User: How does a helical minibinder grip the Ig-like C2-type domain of human myomesin-3, where the site is largely exposed beta strand, with oily side chains next to polar and charged ones?

Target sequence: PWFWIPLRSHAVWEHTTVLLTCTVQASPPPQVTWYKNDTRIDPRLFRAGKYRITNNYGLLSLEIRRCAIEDSATYTVRVKNAHGQASSFAKVL

Starting binder: SRRARRELIEVARRFGRENPLLYGIGITLAVTYAEVEEEAERSYRRVLERLRKDPKYRREARAFERMHREFMRILEAARQ

Co-folded model of the target and the binder:
Amino acid sequence: PWFWIPLRSHAVWEHTTVLLTCTVQASPPPQVTWYKNDTRIDPRLFRAGKYRITNNYGLLSLEIRRCAIEDSATYTVRVKNAHGQASSFAKVL
Amino acid sequence: SRRARRELIEVARRFGRENPLLYGIGITLAVTYAEVEEEAERSYRRVLERLRKDPKYRREARAFERMHREFMRILEAARQ
Repeated sequence: PWFWIPLRSHAVWEHTTVLLTCTVQASPPPQVTWYKNDTRIDPRLFRAGKYRITNNYGLLSLEIRRCAIEDSATYTVRVKNAHGQASSFAKVL
Repeated sequence: SRRARRELIEVARRFGRENPLLYGIGITLAVTYAEVEEEAERSYRRVLERLRKDPKYRREARAFERMHREFMRILEAARQ
């Protein structure tokens, strides 16, 4: 796998929503995992509506809602299939 | 603007229906133009160069250039 367009860093204001996007080329379709700093994002936060993820034919996104100081971090997407793996990083400030 | 962002994404969707490879690339590029135009231009050039380098993507490269021209029209209109 590899990225046509990688993640980009964002400077955000408190109480806003930020959308981290990228486009990956992978065949077969990869496993996609999102991290905040070095920790896999807790699935409970998806259910609570804090984060939303999408994967539409290699268009990968992470939406971070109600941004606060605690959301300032480096976010990573990792993609992996039988042919390899790749990752992309972006800072949210 | 939010209106320009929506228009850029709609253009990308239209091109993605005709050229499936361009769906993800187009949407991400449209979003990047709404973020920072300078980064978007660099991403556009990099992707176009990669498409042109591979003969099997020649048709897609031409479509990608057309999509970019539509993006530029939308951004120009938004500055009015």

Model: It has to cover the oily groups while giving the polar ones partners to replace the water they lose. All structures and binding outcomes here come from a prediction model rather than from measurement.

The binder's second helix lays Leu21 and Ile25 on target Trp4, Ile27 on Leu59, and Thr28 on Ile5 and Cys22. Binder Gly24 and Thr28 hydrogen-bond to target Thr23, while Thr32 and Glu35 engage target Arg8. From the third helix, Val47, Arg50 and Leu51 also meet Trp4. This design is the reference until another outperforms it.

User: What does L51V do in the third helix?

Model: It underperforms in silico, so Leu51 stays. Valine still touches target Trp4, but being shorter, it probably covers the indole ring less well.

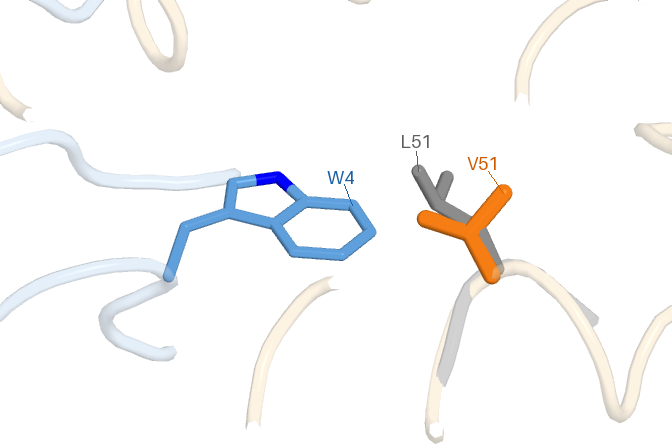
L51V beside target Trp4, with the old side chain gray, the new one orange and target residues blue. The close-ups each come from a single predicted structure, whose polar contacts are dashed; the text counts only contacts that most of the models share.

User: How about L8M+Y57L?

Model: This design is expected to be a stronger binder and becomes the reference. Binder position 8, in the first helix, and position 57, in a loop, have no steady target contact before or after. The contacts don't explain the gain, and neither substitution can be credited alone.

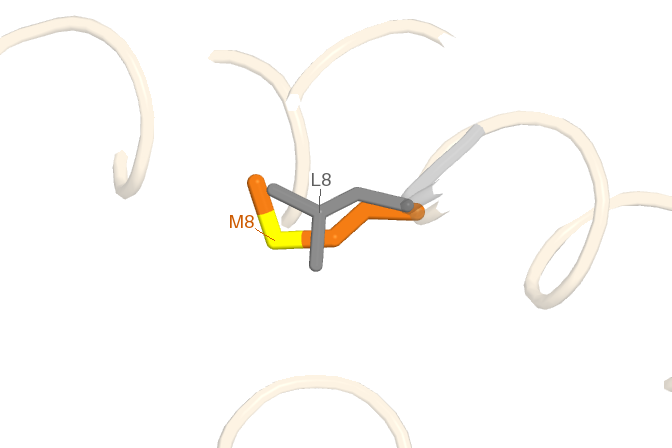
L8M, with no target residue near enough to draw.

User: And I27V+E35H, both in the second helix?

Model: The pair underperforms badly in silico and is dropped. Val27 stays against target Leu59, and binder Val31 picks up target Thr21. Glu35 had a salt bridge to target Arg8 and a hydrogen bond to His10, whereas His35 merely rests against His10. Losing the charge pairing may hurt, though the shorter side chain at 27 could contribute.

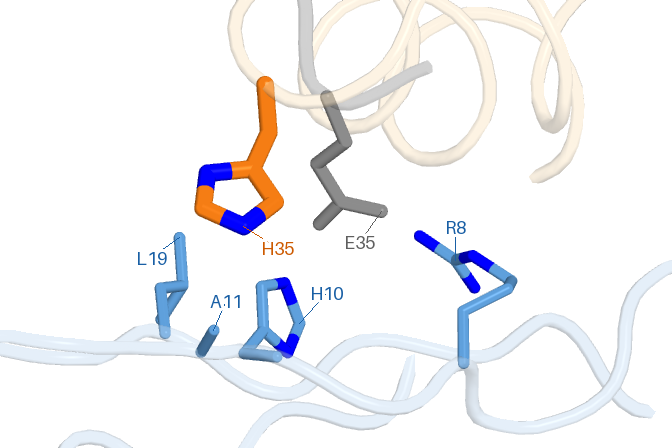
E35H with target Arg8, His10, Ala11 and Leu19.

User: What happens with I25D in the same helix?

Model: A far weaker binder is expected, and Ile25 is retained. Isoleucine lies against target Trp4, but with aspartate the binder has no reliable predicted placement. Burying a carboxylate against an aromatic ring is probably too costly.

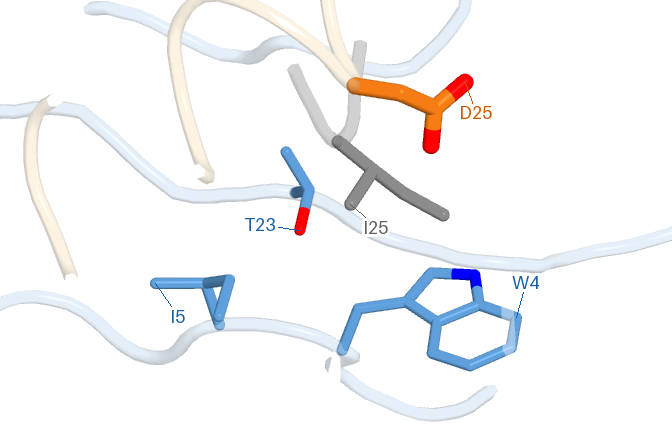
I25D with target Trp4, Ile5 and Thr23.

User: Where does G24K+E35D land?

Model: It performs about the same in silico, leaving the reference unchanged. Binder Lys24 keeps glycine's backbone hydrogen bond to target Thr23 and lies along Thr23, Gly58 and Leu59. It also hydrogen-bonds to target Gln25 and the backbone of target Val24 and Tyr57. The shorter Asp35 loses the Arg8 salt bridge and only grazes His10, while binder Val36 moves against both. Gains and losses may cancel, but the pairing leaves that open.

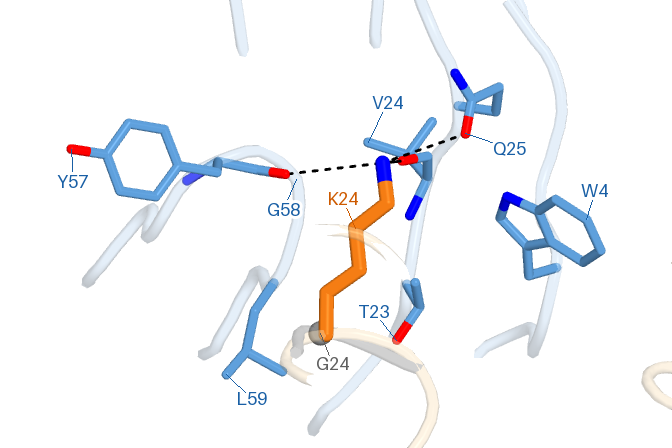
G24K with target Trp4, Thr23, Val24, Gln25, Tyr57, Gly58 and Leu59.

User: What about A40G in the third helix?

Model: It outperforms the reference in silico and replaces it, joining L8M+Y57L. Neither alanine nor glycine here steadily touches the target. Glycine usually destabilizes helices, so the gain has no obvious explanation.

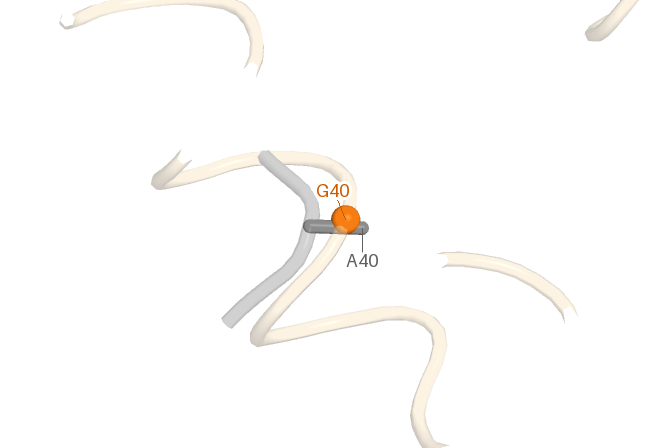
A40G, with no target residue close enough to show.

User: How does L29K+V47F fare?

Model: It is expected to be a much weaker binder and is set aside. Binder Leu29, in the second helix, brushes target Ile5, and Val47, in the third, sits against Trp4 and Ile5. With both replaced, the docking becomes uncertain. Lysine brings charge near an oily patch and phenylalanine may crowd it, so either could be responsible.

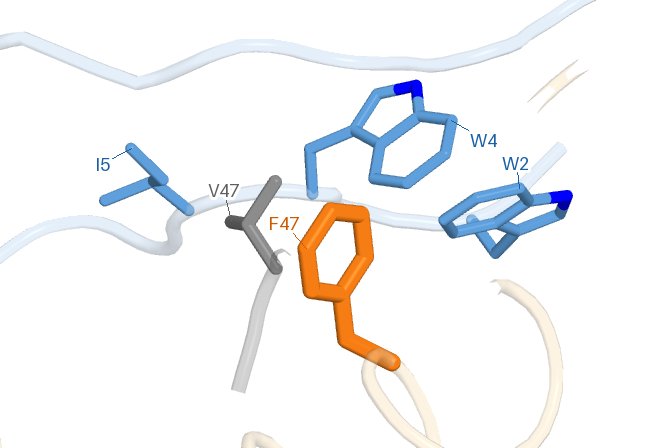
V47F, laid onto the earlier design's pose, with target Trp2, Trp4 and Ile5.

User: Does E39Q in the third helix matter?

Model: Predicted binding is about level, and Glu39 stays. Both side chains only skim target Arg8, suggesting that this charge is too peripheral to add much.

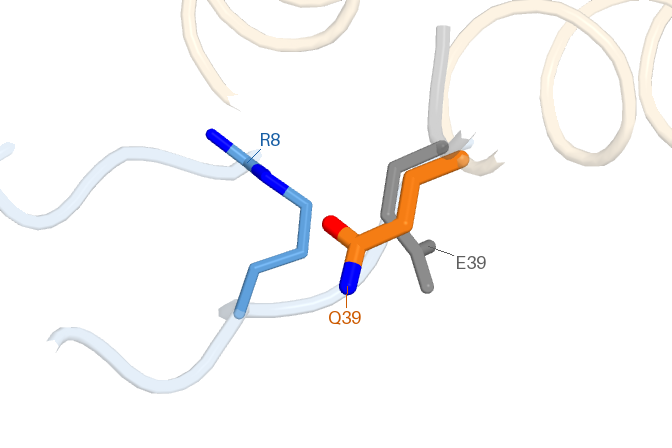
E39Q near target Arg8.

User: And E7Q in the first helix?

Model: It ties with the reference in silico and is not adopted. Binder position 7 makes no lasting target contact, whether charged or neutral.

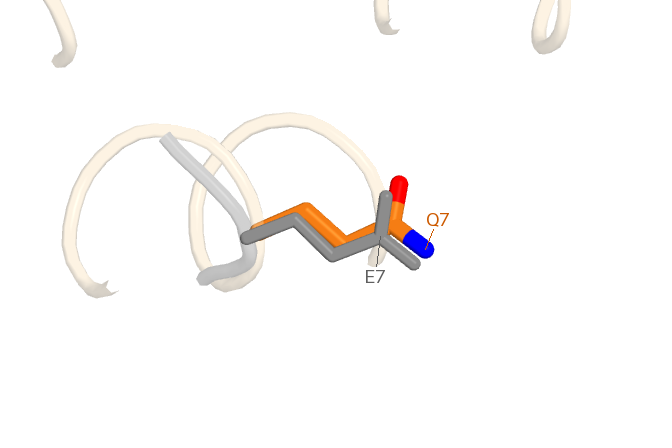
E7Q, with no target residue within drawing range.

User: What does T28N do in the second helix?

Model: The design is expected to be a weaker binder, so Thr28 remains. In the reference, threonine nestles against target Ile5, Thr21 and Cys22 and hydrogen-bonds to Thr23. Asparagine keeps all that, reaches Leu59 and adds a hydrogen bond to Thr21. Extra contacts evidently need not help, and the larger, more polar amide may suit this partly oily spot less well.

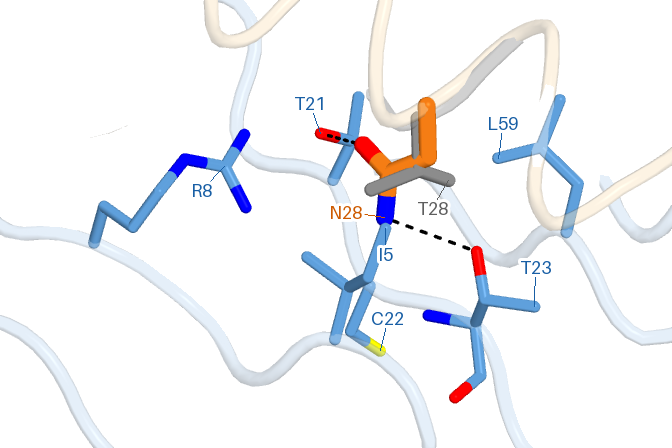
T28N with target Ile5, Arg8, Thr21, Cys22, Thr23 and Leu59.

User: What about S43A in the third helix?

Model: Performance in silico hardly changes, and Ser43 is kept. Alanine touches target Ile5 just as serine does, so the hydroxyl appears dispensable.

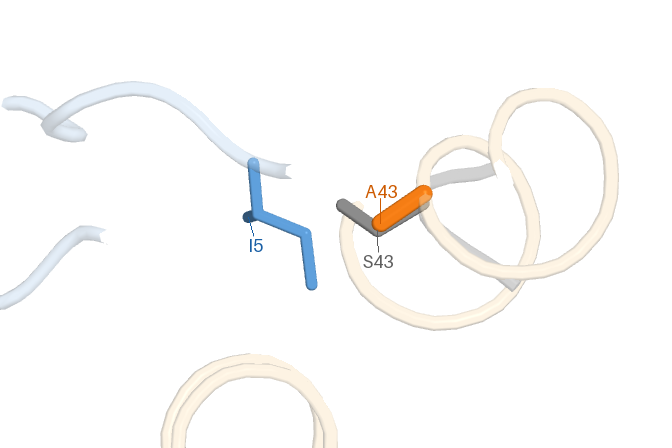
S43A beside target Ile5.

User: How does T28Y compare?

Model: It underperforms by a wide margin in silico and is discarded. Threonine's fit against target Ile5, Thr21, Cys22 and Thr23 gives way to a complex that cannot be modelled with confidence. The ring is probably too big for the space between helix and strands.

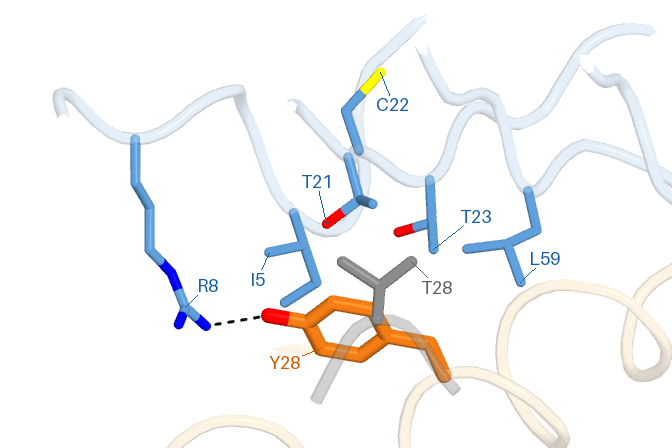
T28Y with target Ile5, Arg8, Thr21, Cys22, Thr23 and Leu59.

User: And T28I?

Model: It is expected to be a far weaker binder, and the reference holds. Isoleucine is branched like threonine and touches target Ile5, Thr21, Cys22, Thr23 and Leu59, but has no hydroxyl to offer Thr23. Elsewhere, binder Gly24 loses its bond to Thr23, Thr32 stops leaning on target Arg8, and Glu35 loses its salt bridge. The added bulk may shift the whole helix.

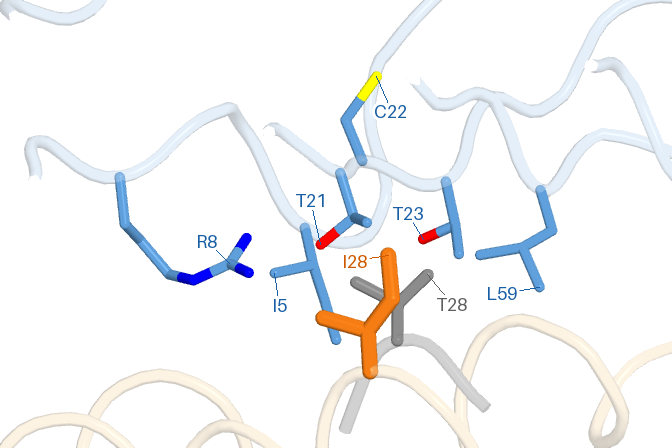
T28I with target Ile5, Arg8, Thr21, Cys22, Thr23 and Leu59.

User: What comes of T28H?

Model: It underperforms heavily in silico, so threonine stays. Histidine contacts target Ile5, Thr21, Cys22 and Leu59 and hydrogen-bonds to Thr21 and Thr23. Binder Ile25 gains contact with Thr23, and Arg46 bonds to the backbone of target Trp4. However, Gly24 loses its bond to Thr23, and Thr32 lets go of Arg8. Every replacement at 28 is larger than threonine, which suggests that size limits this position even when hydrogen bonding survives.

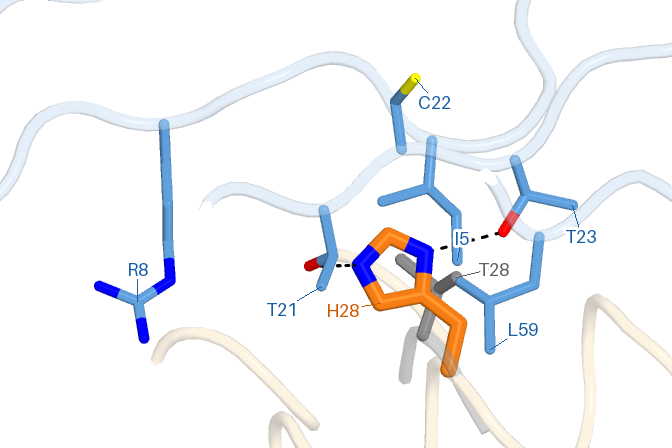
T28H with target Ile5, Arg8, Thr21, Cys22, Thr23 and Leu59.

User: What does G24P do in that helix?

Model: A stronger binder is expected, and it becomes the reference. Proline preserves the backbone hydrogen bond to target Thr23, and its ring settles against target Thr23, Tyr57 and Leu59, where glycine offers no side chain. Lysine also reaches this surface, so there appears to be room to fill. Proline is often tolerated near the start of a helix, and its rigidity may help.

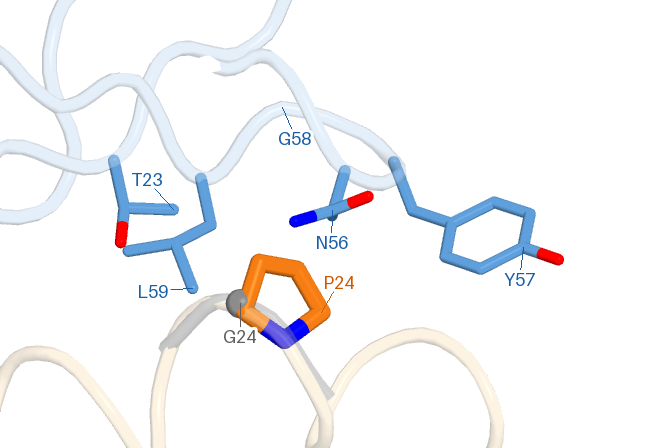
G24P with target Thr23, Asn56, Tyr57, Gly58 and Leu59.

User: How about I25T+E35M?

Model: The pair is expected to be a much weaker binder and is not kept. In the reference, binder Ile25 covers target Trp4, and Glu35 bonds to Arg8 and His10. The variant finds no dependable binding position. Threonine is less oily and methionine has no charge, so both are plausible causes.

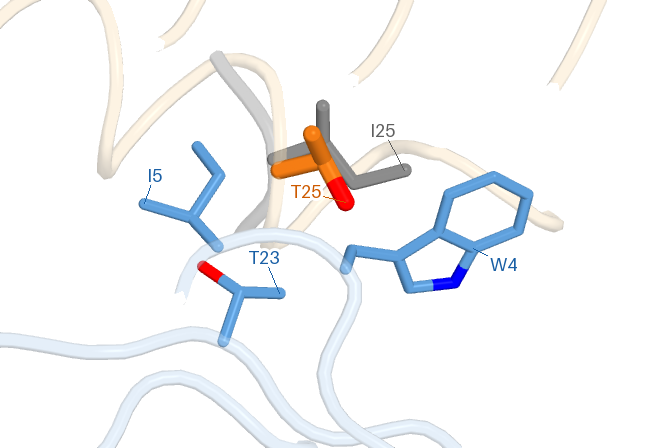
I25T with target Trp4, Ile5 and Thr23.

User: What does E7Q do on the current reference?

Model: It again performs about equally in silico, so Glu7 stays. This first-helix position still has no steady hold on the target with either residue.

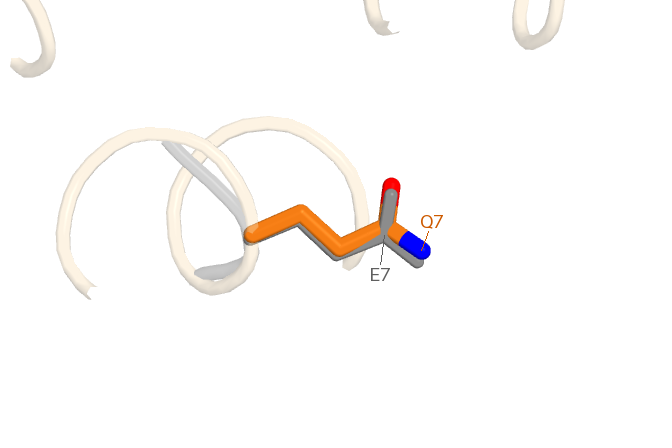
E7Q, with no target residue near enough to appear.

User: Which design is best overall?

Model: The one carrying L8M+G24P+A40G+Y57L. It is expected to be a far stronger binder than the start, and its interface is predicted with confidence. Of these substitutions, only Pro24 steadily touches the target.

Final binder: SRRARREMIEVARRFGRENPLLYPIGITLAVTYAEVEEEGERSYRRVLERLRKDPKLRREARAFERMHREFMRILEAARQ

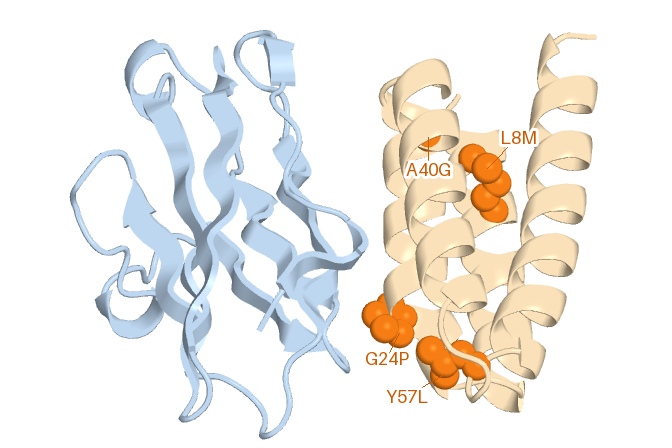
The final complex, with the target pale blue, the binder pale orange and side chains that differ from the start as orange spheres.

User: What does this target want from a binder?

Model: The predictions favor hydrophobic cover for target Trp4 and Ile5, provided by binder Leu21, Ile25, Val47 and Leu51, with Arg50 lying against Trp2 and Trp4. They disfavor aspartate at 25 and shortening Leu51 to valine.

At binder position 28 they favor threonine, small enough to fit and able to hydrogen-bond to target Thr23, over every larger residue tried. At 24 they favor proline, which keeps the backbone bond while covering target Tyr57 and Leu59, with binder Tyr23 and Ile27 alongside.

Toward target Arg8 and His10, the favored design has Thr32 as a hydrogen-bond partner for the arginine and Glu35 reaching both. The case for glutamate is less certain, since it is only ever changed alongside another residue. Binder positions 7, 39 and 43 tolerate the mild substitutions tried, while the predictions argue against added bulk at 28 and for caution with charge near the oily patch.